Engineer: What is the starting design, and how does it sit on its target?

The target is a cupin from Thermoprotei: MVKAEKGPCGEIVSHRDLVEEQLVSEDLAVKTWIKWLFSKDDGALTFAMRIFEVEPGGWIKPHYHPWEHGIYVLDGVGEVRIGSRIYKVTSGSYIYIPPNIEHEYWNRGEGILRFICIIPVKPSVDNKEKIEC

The starting design is a 63-residue minibinder: QEFTYDDILEMMELQQAIQQGAGSDPEEHEKNVKRYKKLKEKQKKAYEREQRKLRKKKKKKKQ

The predicted pose of the binder on its target:
């Protein structure tokens, strides 16, 4: 595993292919891998950036939590459930998931579903309630 | 019991730790999963208490 070296100003410029993927625990997902691009551990102050790679037939299980996601799909075709609605997504799709809304993801295609996922380093204090929608 | 901002921060850290799986420390993984579930239950109970308070407030205002 090779961690990107920081530049003299604390900057990180690297490529996702240099980041070793990690299998996401079966407690949380099926046939799903994650790459941490940068996070709090790298000095990020407000948000962390990750890439998820979901194999065909893969599934990120339903969950909700008191922080938001910003998502941009790089490759593939998938389905995302947010609350009671299911959306088909493809390369170029962007997704915002507010705090406390249940969501899950499927790869229904034949190739890798790959997306950027941004989460806060420190979640907002304001919304602790599960939201039904 | 109140569901606090510190609980939210702990929940985030626990989800990230659980995401990595057991790895070389299955006992620590199991502790993290258990603690995470406890925090999820705490959140649920706090939500239910708040909903009860709002119903009572709404009833008094109508009467």
């Amino acid at each position: 595993m090779v961690k990107a070296e920081k530049g003299p100003c604390g900057e990180i410029v690297s490529h996702r292919d240099l980041v070793e993927e990690q299998l996401v625990s079966e407690d949380l997902a099926v046939k799903t891998w994650i790459k941490w691009l940068f996070s709090k551990d790298d000095g990020a102050l407000t948000f962390a950036m990750r890439i998820f790679e979901v194999e065909p037939g893969g599934w990120i299980k339903p969950h909700y939590h008191p922080w938001e996601h910003g998502i941009y799909v790089l490759d593939g075709v998938g389905e995302v459930r947010i609350g009671s609605r299911i959306y088909k997504v493809t390369s170029g799709s962007y997704i915002y998931i507010p705090p406390n809304i249940e969501h899950e993801y499927w790869n229904r295609g034949e190739g890798i579903l790959r997306f950027i996922c941004i989460i806060p380093v420190k979640p907002s204090v304001d919304n602790k309630e599960k939201i039904e929608c | 019991q109140e569901f606090t901002y510190d609980d939210i921060l702990e929940m985030m850290e626990l989800q990230q730790a659980i995401q990595q799986g057991a790895g070389s420390d299955p006992e620590e993984h199991e502790k993290n999963v258990k603690r995470y579930k406890k925090l999820k239950e705490k959140q649920k109970k706090a939500y239910e208490r708040e909903q009860r308070k709002l119903r009572k407030k709404k009833k008094k205002k109508k009467q």

Analyst: All the structures and outcomes here are computed predictions, not measurements. The binder has two helices. On the first, Y5, I8, M11 and M12 cover a patch formed by target P66, W67 and P123. Further along, E13 forms a salt bridge with target K40, Q16 lies against target W36, and I18 and Q19 meet the target loop from V24 to L28. On the second helix, the binder's K40 and Q43 engage target Y64, and Y47 reaches target E129.

Engineer: What does Y5F do, early in the first helix?

Analyst: It is predicted to be harmful. Binder Y5 rests against target P123 and V125 and hydrogen-bonds to the P123 backbone. Phenylalanine keeps the ring but lacks the hydroxyl for that bond. The hydroxyl may therefore matter here, though the variant cannot be placed reliably enough to show why.

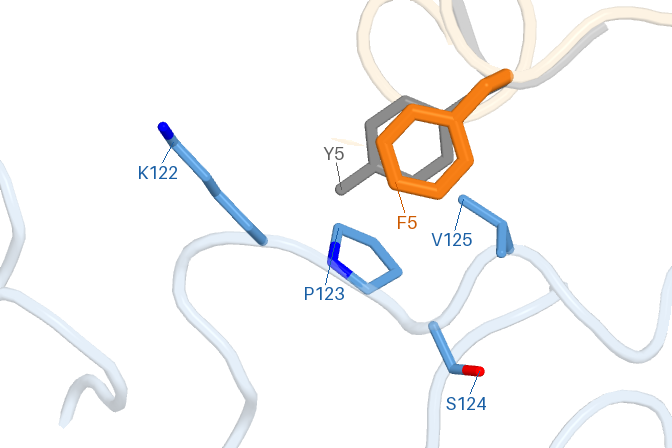
Y5F overlaid on the parent pose, with the old side chain gray, the new one orange, and target K122, P123, S124 and V125 blue. Each close-up shows one of several predicted models, with close polar atoms joined by dashes; some don't hold up in repeat predictions, and the text doesn't count them.

Engineer: And Q15H, in the same helix?

Analyst: Computed binding goes up, and this becomes the parent sequence. The glutamine only grazes target L28, H63, H65 and W67, whereas histidine settles against L28 and W67. Binder Q19 also gains contact with target L28. A flat ring probably fills the space beside these nonpolar residues better than a flexible amide.

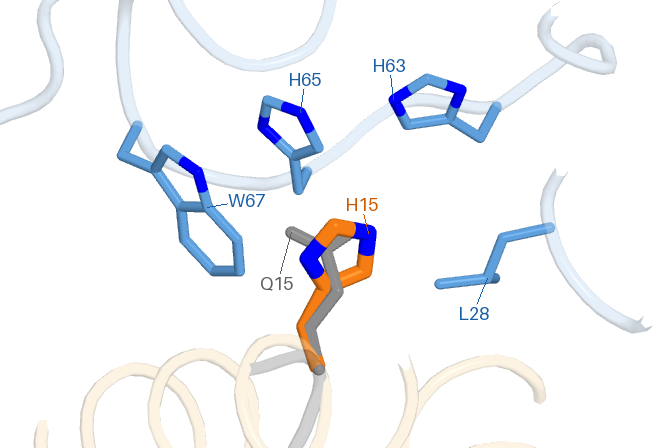
Q15H with target L28, H63, H65 and W67.

Engineer: How does I8T fare?

Analyst: It ranks lower and is dropped. Threonine keeps the isoleucine's contacts with target P66 and P123 but loses K128, and binder M11 comes away from target P66. New contacts elsewhere, including a salt bridge from binder K37 to target D27, do not compensate. The prolines seem to prefer a larger, nonpolar neighbor.

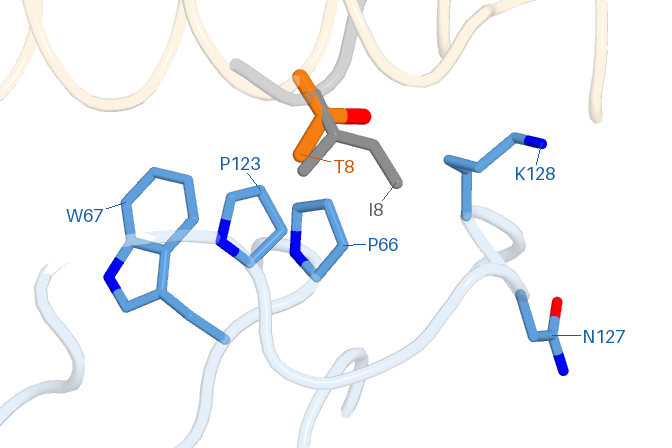
I8T beside target P66, W67, P123 and K128.

Engineer: What about I8T/Y47L, with a replacement in each helix?

Analyst: The pair is predicted to be neutral, so the parent sequence stays. Binder T8 again loses target K128. At position 47, tyrosine touches target K130, while leucine also reaches Y64 and N100. Since I8T alone ranks lower, Y47L appears to offset its cost, perhaps through that wider packing.

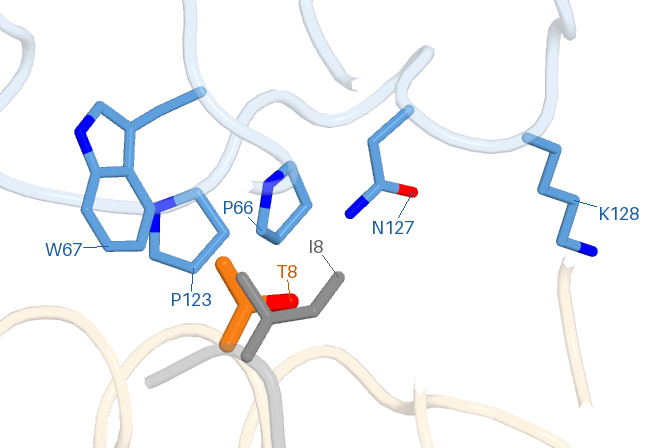
The I8T replacement of this pair, with target P66, P123 and K128.

Engineer: What happens with Y5L/E13L?

Analyst: Computed binding falls sharply, and the variant has no dependable placement. In the parent sequence, Y5 lies along target K122 to V125, and E13 pairs with target K40. Leucines supply neither the ring and hydroxyl nor the negative charge, but this step cannot separate those losses.

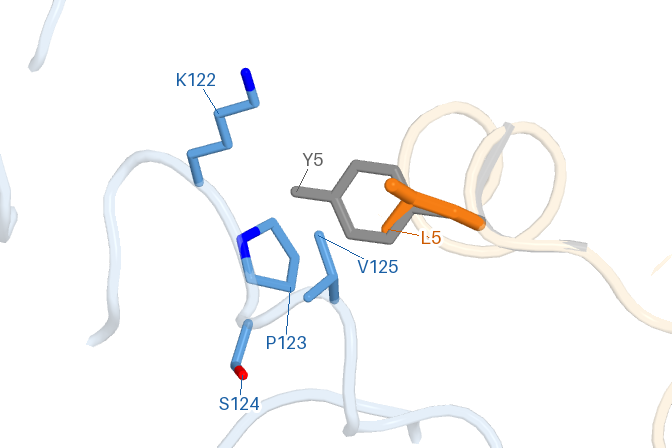
Y5L overlaid on the parent pose, beside target K122 to V125.

Engineer: How does Q16K/K44G compare?

Analyst: It ranks about level and is not kept. Binder K16 preserves the glutamine's contact with target W36 and adds a salt bridge to target D41. In the second helix, G44 gives up the lysine's faint contact with target Y64. The bridge may be worth little, or glycine's poor helix propensity may cancel a gain.

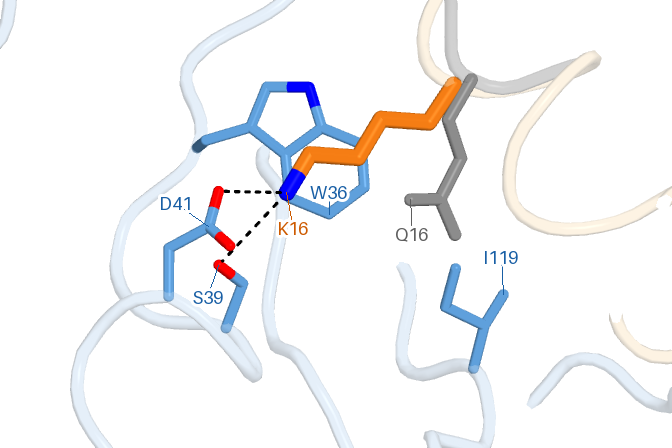
Q16K near target W36, S39, D41 and I119.

Engineer: And M11S/K40Q in the binder?

Analyst: That is predicted to weaken binding. Serine scarcely reaches target P66 and W67, which methionine covers, and glutamine loses the lysine's hydrogen bond to the target Y64 backbone. Binder I8 also loses target K128. Either replacement could be responsible.

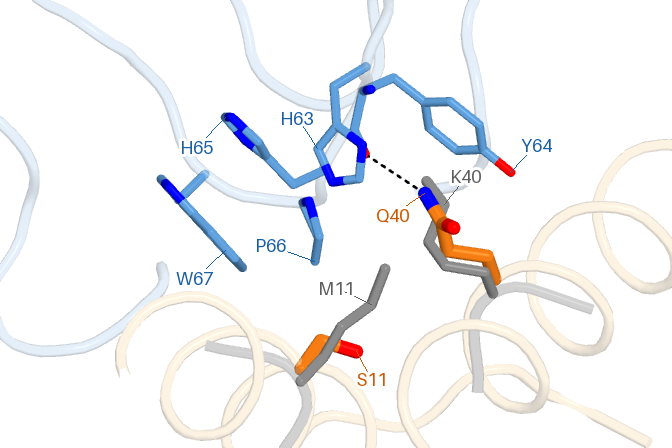
M11S/K40Q along target H63 to W67.

Engineer: What does Q43Y do in the second helix?

Analyst: It is predicted to be neutral, leaving the parent sequence unchanged. Like glutamine, tyrosine touches target Y64 and hydrogen-bonds to N100, and its ring adds H65 and P66. Meanwhile, binder Y5 loses its bond to target P123 and its contacts with S124 and V125, so gains and losses may balance.

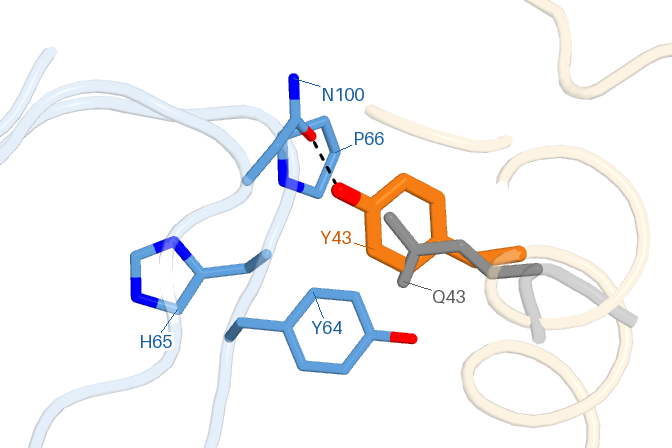
Q43Y with target Y64, H65, P66 and N100.

Engineer: What about M11F/G21P, both in the first helix?

Analyst: The pair is predicted to be strongly deleterious, with no trustworthy bound arrangement. In the parent sequence, M11 fits against target P66 and W67, and G21 just brushes target S25. A rigid ring might crowd the first site, or proline might distort the helix end, but neither explanation is isolated.

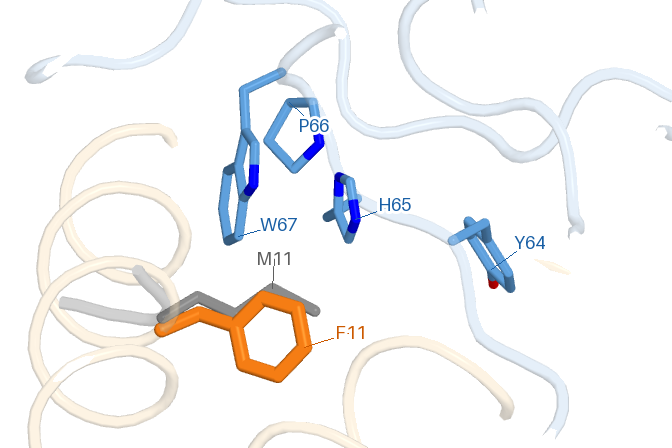
M11F beside target Y64, H65, P66 and W67.

Engineer: How does Y47Q turn out?

Analyst: It ranks far lower. The tyrosine leans on target K130, while the glutamine variant cannot be positioned with confidence. Given that leucine is tolerated alongside I8T, this position probably needs a hydrophobic side chain more than an aromatic one.

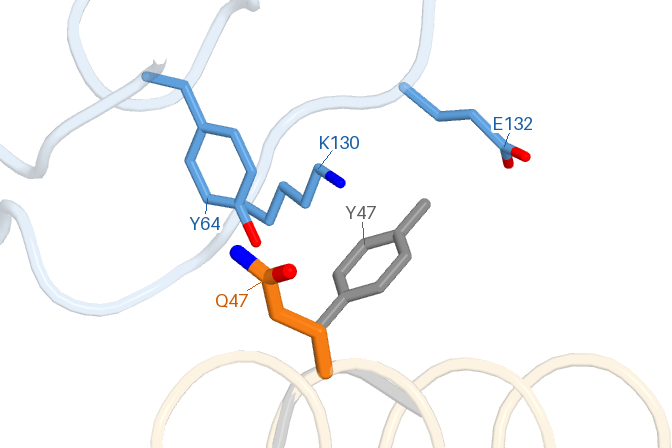
Y47Q overlaid on the parent pose, near target Y64, K130 and E132.

Engineer: And the binder replacement K40D?

Analyst: Computed binding goes down. Aspartate loses the hydrogen bond to the target Y64 backbone, and binder Q43 loses its bond to target N100, although binder K44 gains contact with Y64. A short acid presumably cannot stand in for a longer hydrogen-bond donor.

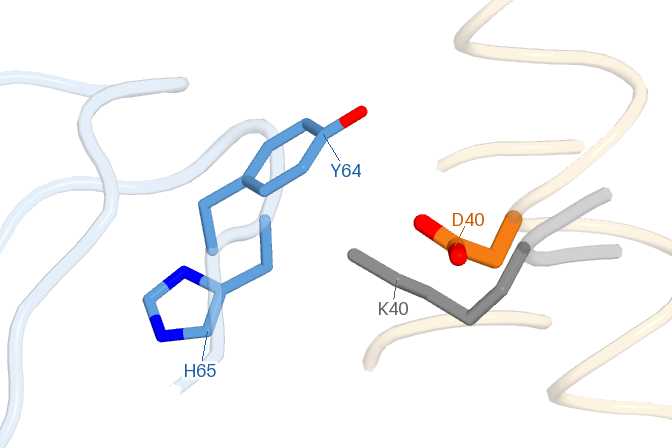
K40D next to target Y64 and H65.

Engineer: What does L9D do in the first helix?

Analyst: It is predicted to be very harmful, and no reliable complex emerges. Binder L9 only skims target K122 and P123, so its direct contacts do not explain so large an effect. Aspartate may destabilize the helix or put a charge too near the nonpolar patch.

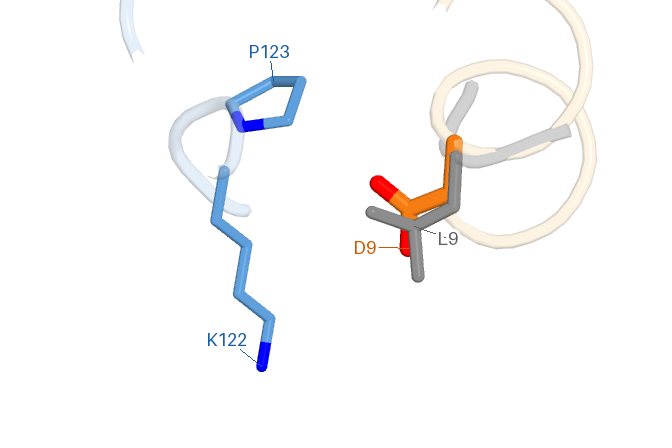
L9D overlaid on the parent pose, with target K122 and P123.

Engineer: How about Q19E/K40H?

Analyst: This is predicted to strengthen binding, and both replacements join Q15H in the parent sequence. Binder E19 keeps contact with target L28 and trades a backbone hydrogen bond with S25 for a salt bridge with R50. Binder H40 retains the bond to the target Y64 backbone and also rests against that residue. Charge pairing and ring packing are both plausible contributors, so neither replacement gets sole credit.

Elsewhere, binder L9 and M12 gain target P123 and K122, respectively. Binder Y5 loses its hydrogen bond to target P123, which suggests that this bond is dispensable here.

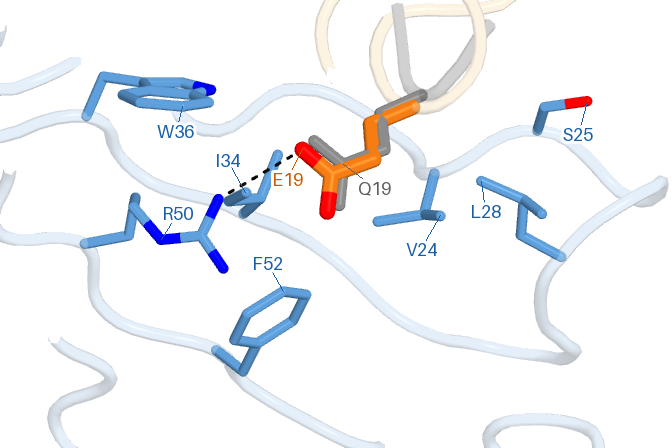
Q19E among target S25, L28, I34, W36 and R50.

Engineer: What does Q43Y do on this parent sequence?

Analyst: Here it is predicted to be beneficial, and it is carried forward. Glutamine offers a hydrogen bond to target N100, and tyrosine keeps it while spreading over Y64, H65 and P66. Binder M11 gains target H65, and binder Y47 gains target N100. The binder Y5 contacts lost in the earlier Q43Y step are already absent, which may be why the same replacement now gives a net gain.

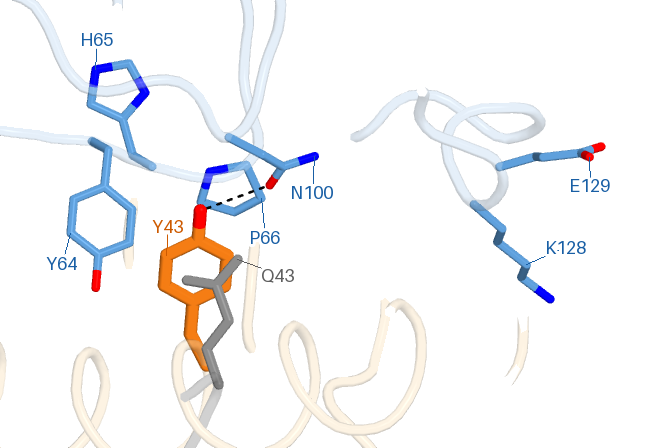
Q43Y against target Y64, H65, P66 and N100.

Engineer: And Y43L at that position?

Analyst: It ranks lower, so tyrosine stays. Leucine still meets target Y64 and H65, but it misses P66 and cannot hydrogen-bond to N100 through its side chain. Binder Y47 loses target N100 too. The site seems to reward both the ring's reach and its polar tip.

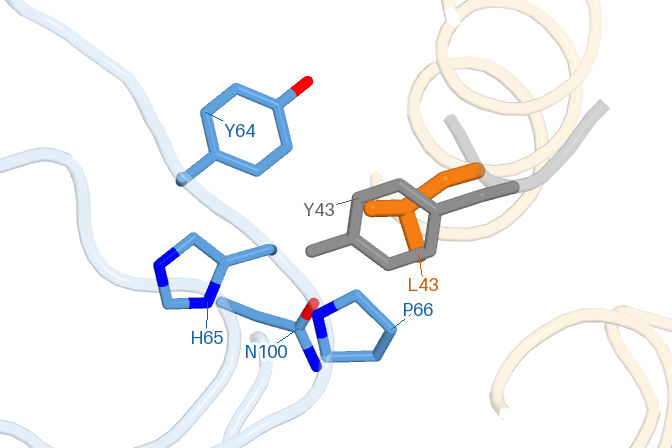
Y43L with target Y64, H65, P66 and N100.

Engineer: What about K58T, near the binder's C-terminus?

Analyst: It is predicted to be harmless, with no gain, and is not adopted. Neither lysine nor threonine makes lasting contact with the target, which probably explains the indifference.

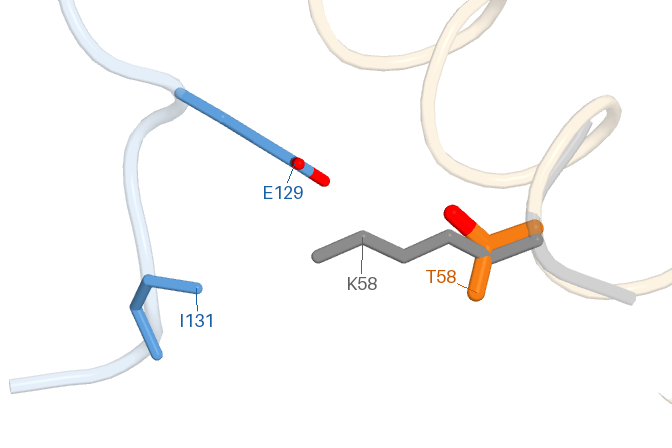
K58T with target E129 and I131.

Engineer: How does I8S/I18M fare in the first helix?

Analyst: The pair is predicted to be deleterious. Serine keeps target P123 but loses the isoleucine's contact with P66. Binder M18 stays on target L28 and adds a backbone hydrogen bond with S25, while binder E19 exchanges target L28 for I34. A cost from shrinking position 8 would agree with I8T, though I18M may contribute.

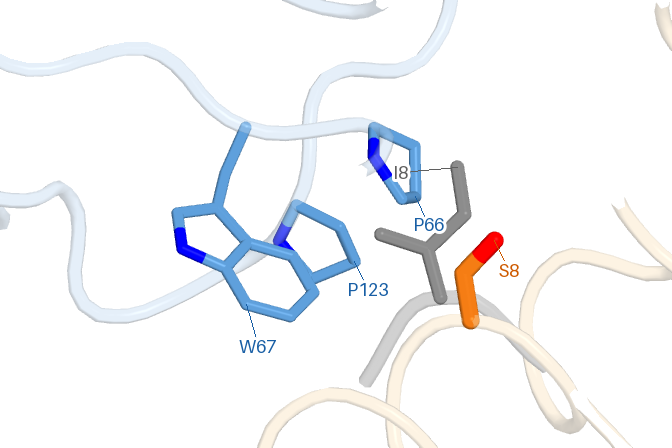
I8S beside target P66, W67 and P123.

Engineer: And K38E/Y47L, in the second helix?

Analyst: Computed binding is about unchanged, and the parent sequence stands. Binder position 38 has no stable target partner with either charge. Leucine at 47 keeps the tyrosine's contact with target N100 and adds Y64, again suggesting that a nonpolar side chain without a ring can serve.

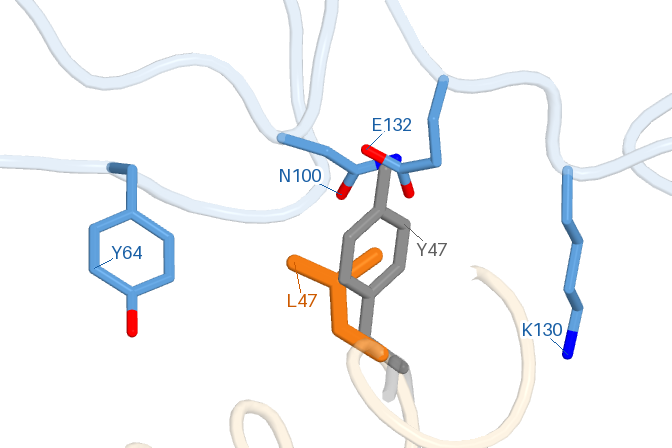
Y47L near target Y64, N100, K130 and E132.

Engineer: What does F3I do in the binder's N-terminal loop?

Analyst: It is predicted to be neutral and is not kept. Phenylalanine has only a glancing contact with target P66, and isoleucine has no persistent one. Binder M11 and M12 lose target H65 and P120, while binder Q51 gains a hydrogen bond to the target K130 backbone. The ring appears to contribute little.

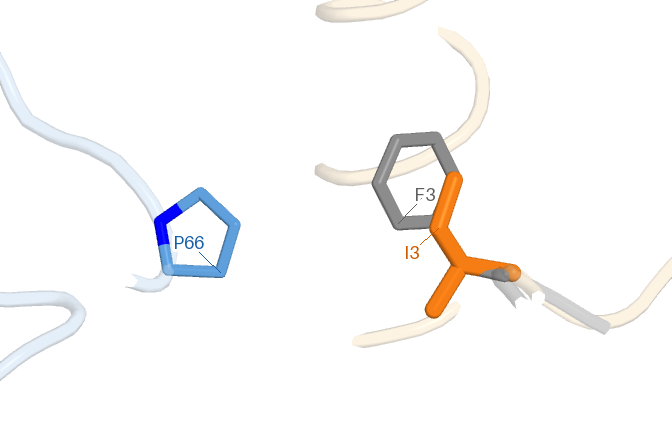
F3I with target P66.

Engineer: Which design ranks highest overall?

Analyst: The one carrying Q15H/Q19E/K40H/Q43Y. It ranks far above the starting design, and its interface is predicted with confidence.

Its sequence is: QEFTYDDILEMMELHQAIEQGAGSDPEEHEKNVKRYKKLHEKYKKAYEREQRKLRKKKKKKKQ

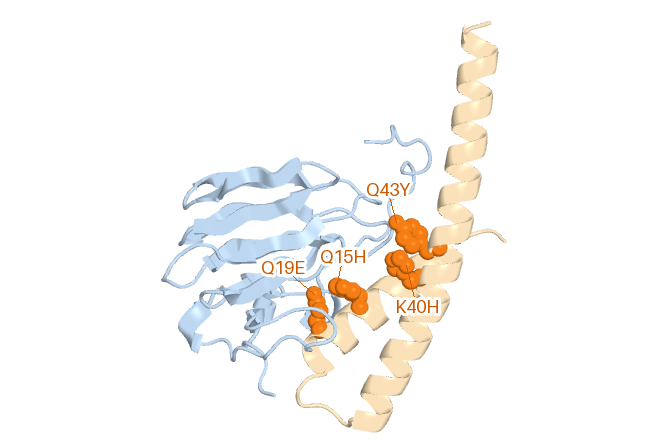
The final complex, with the target pale blue, the binder pale orange, and the Q15H/Q19E/K40H/Q43Y side chains as orange spheres.

Engineer: So what does this target want from a binder?

Analyst: The predictions favor a nonpolar face on the first helix, with I8, L9, M11 and M12 covering target P66, W67 and P123, and tyrosine at position 5 beside them. They favor histidine at binder position 15, against target L28 and W67. Binder E19 and H40 are favored as a pair, the acid meeting target R50 and the ring bonding to the target Y64 backbone. With those present, tyrosine at binder position 43 does best, spanning target Y64 to P66 and bonding to N100. Binder position 47 appears to need hydrophobic bulk, from tyrosine or leucine.

The predictions disfavor small polar residues at binder position 8, aspartate at 9 or 40, phenylalanine at 5, leucine at 43 and glutamine at 47. Y5L/E13L, M11S/K40Q and M11F/G21P are disfavored as pairs. Binder positions 3, 38 and 58 tolerate the replacements tried. Added contacts alone do not ensure better computed binding, and a neutral replacement can be worth revisiting once its neighbors change.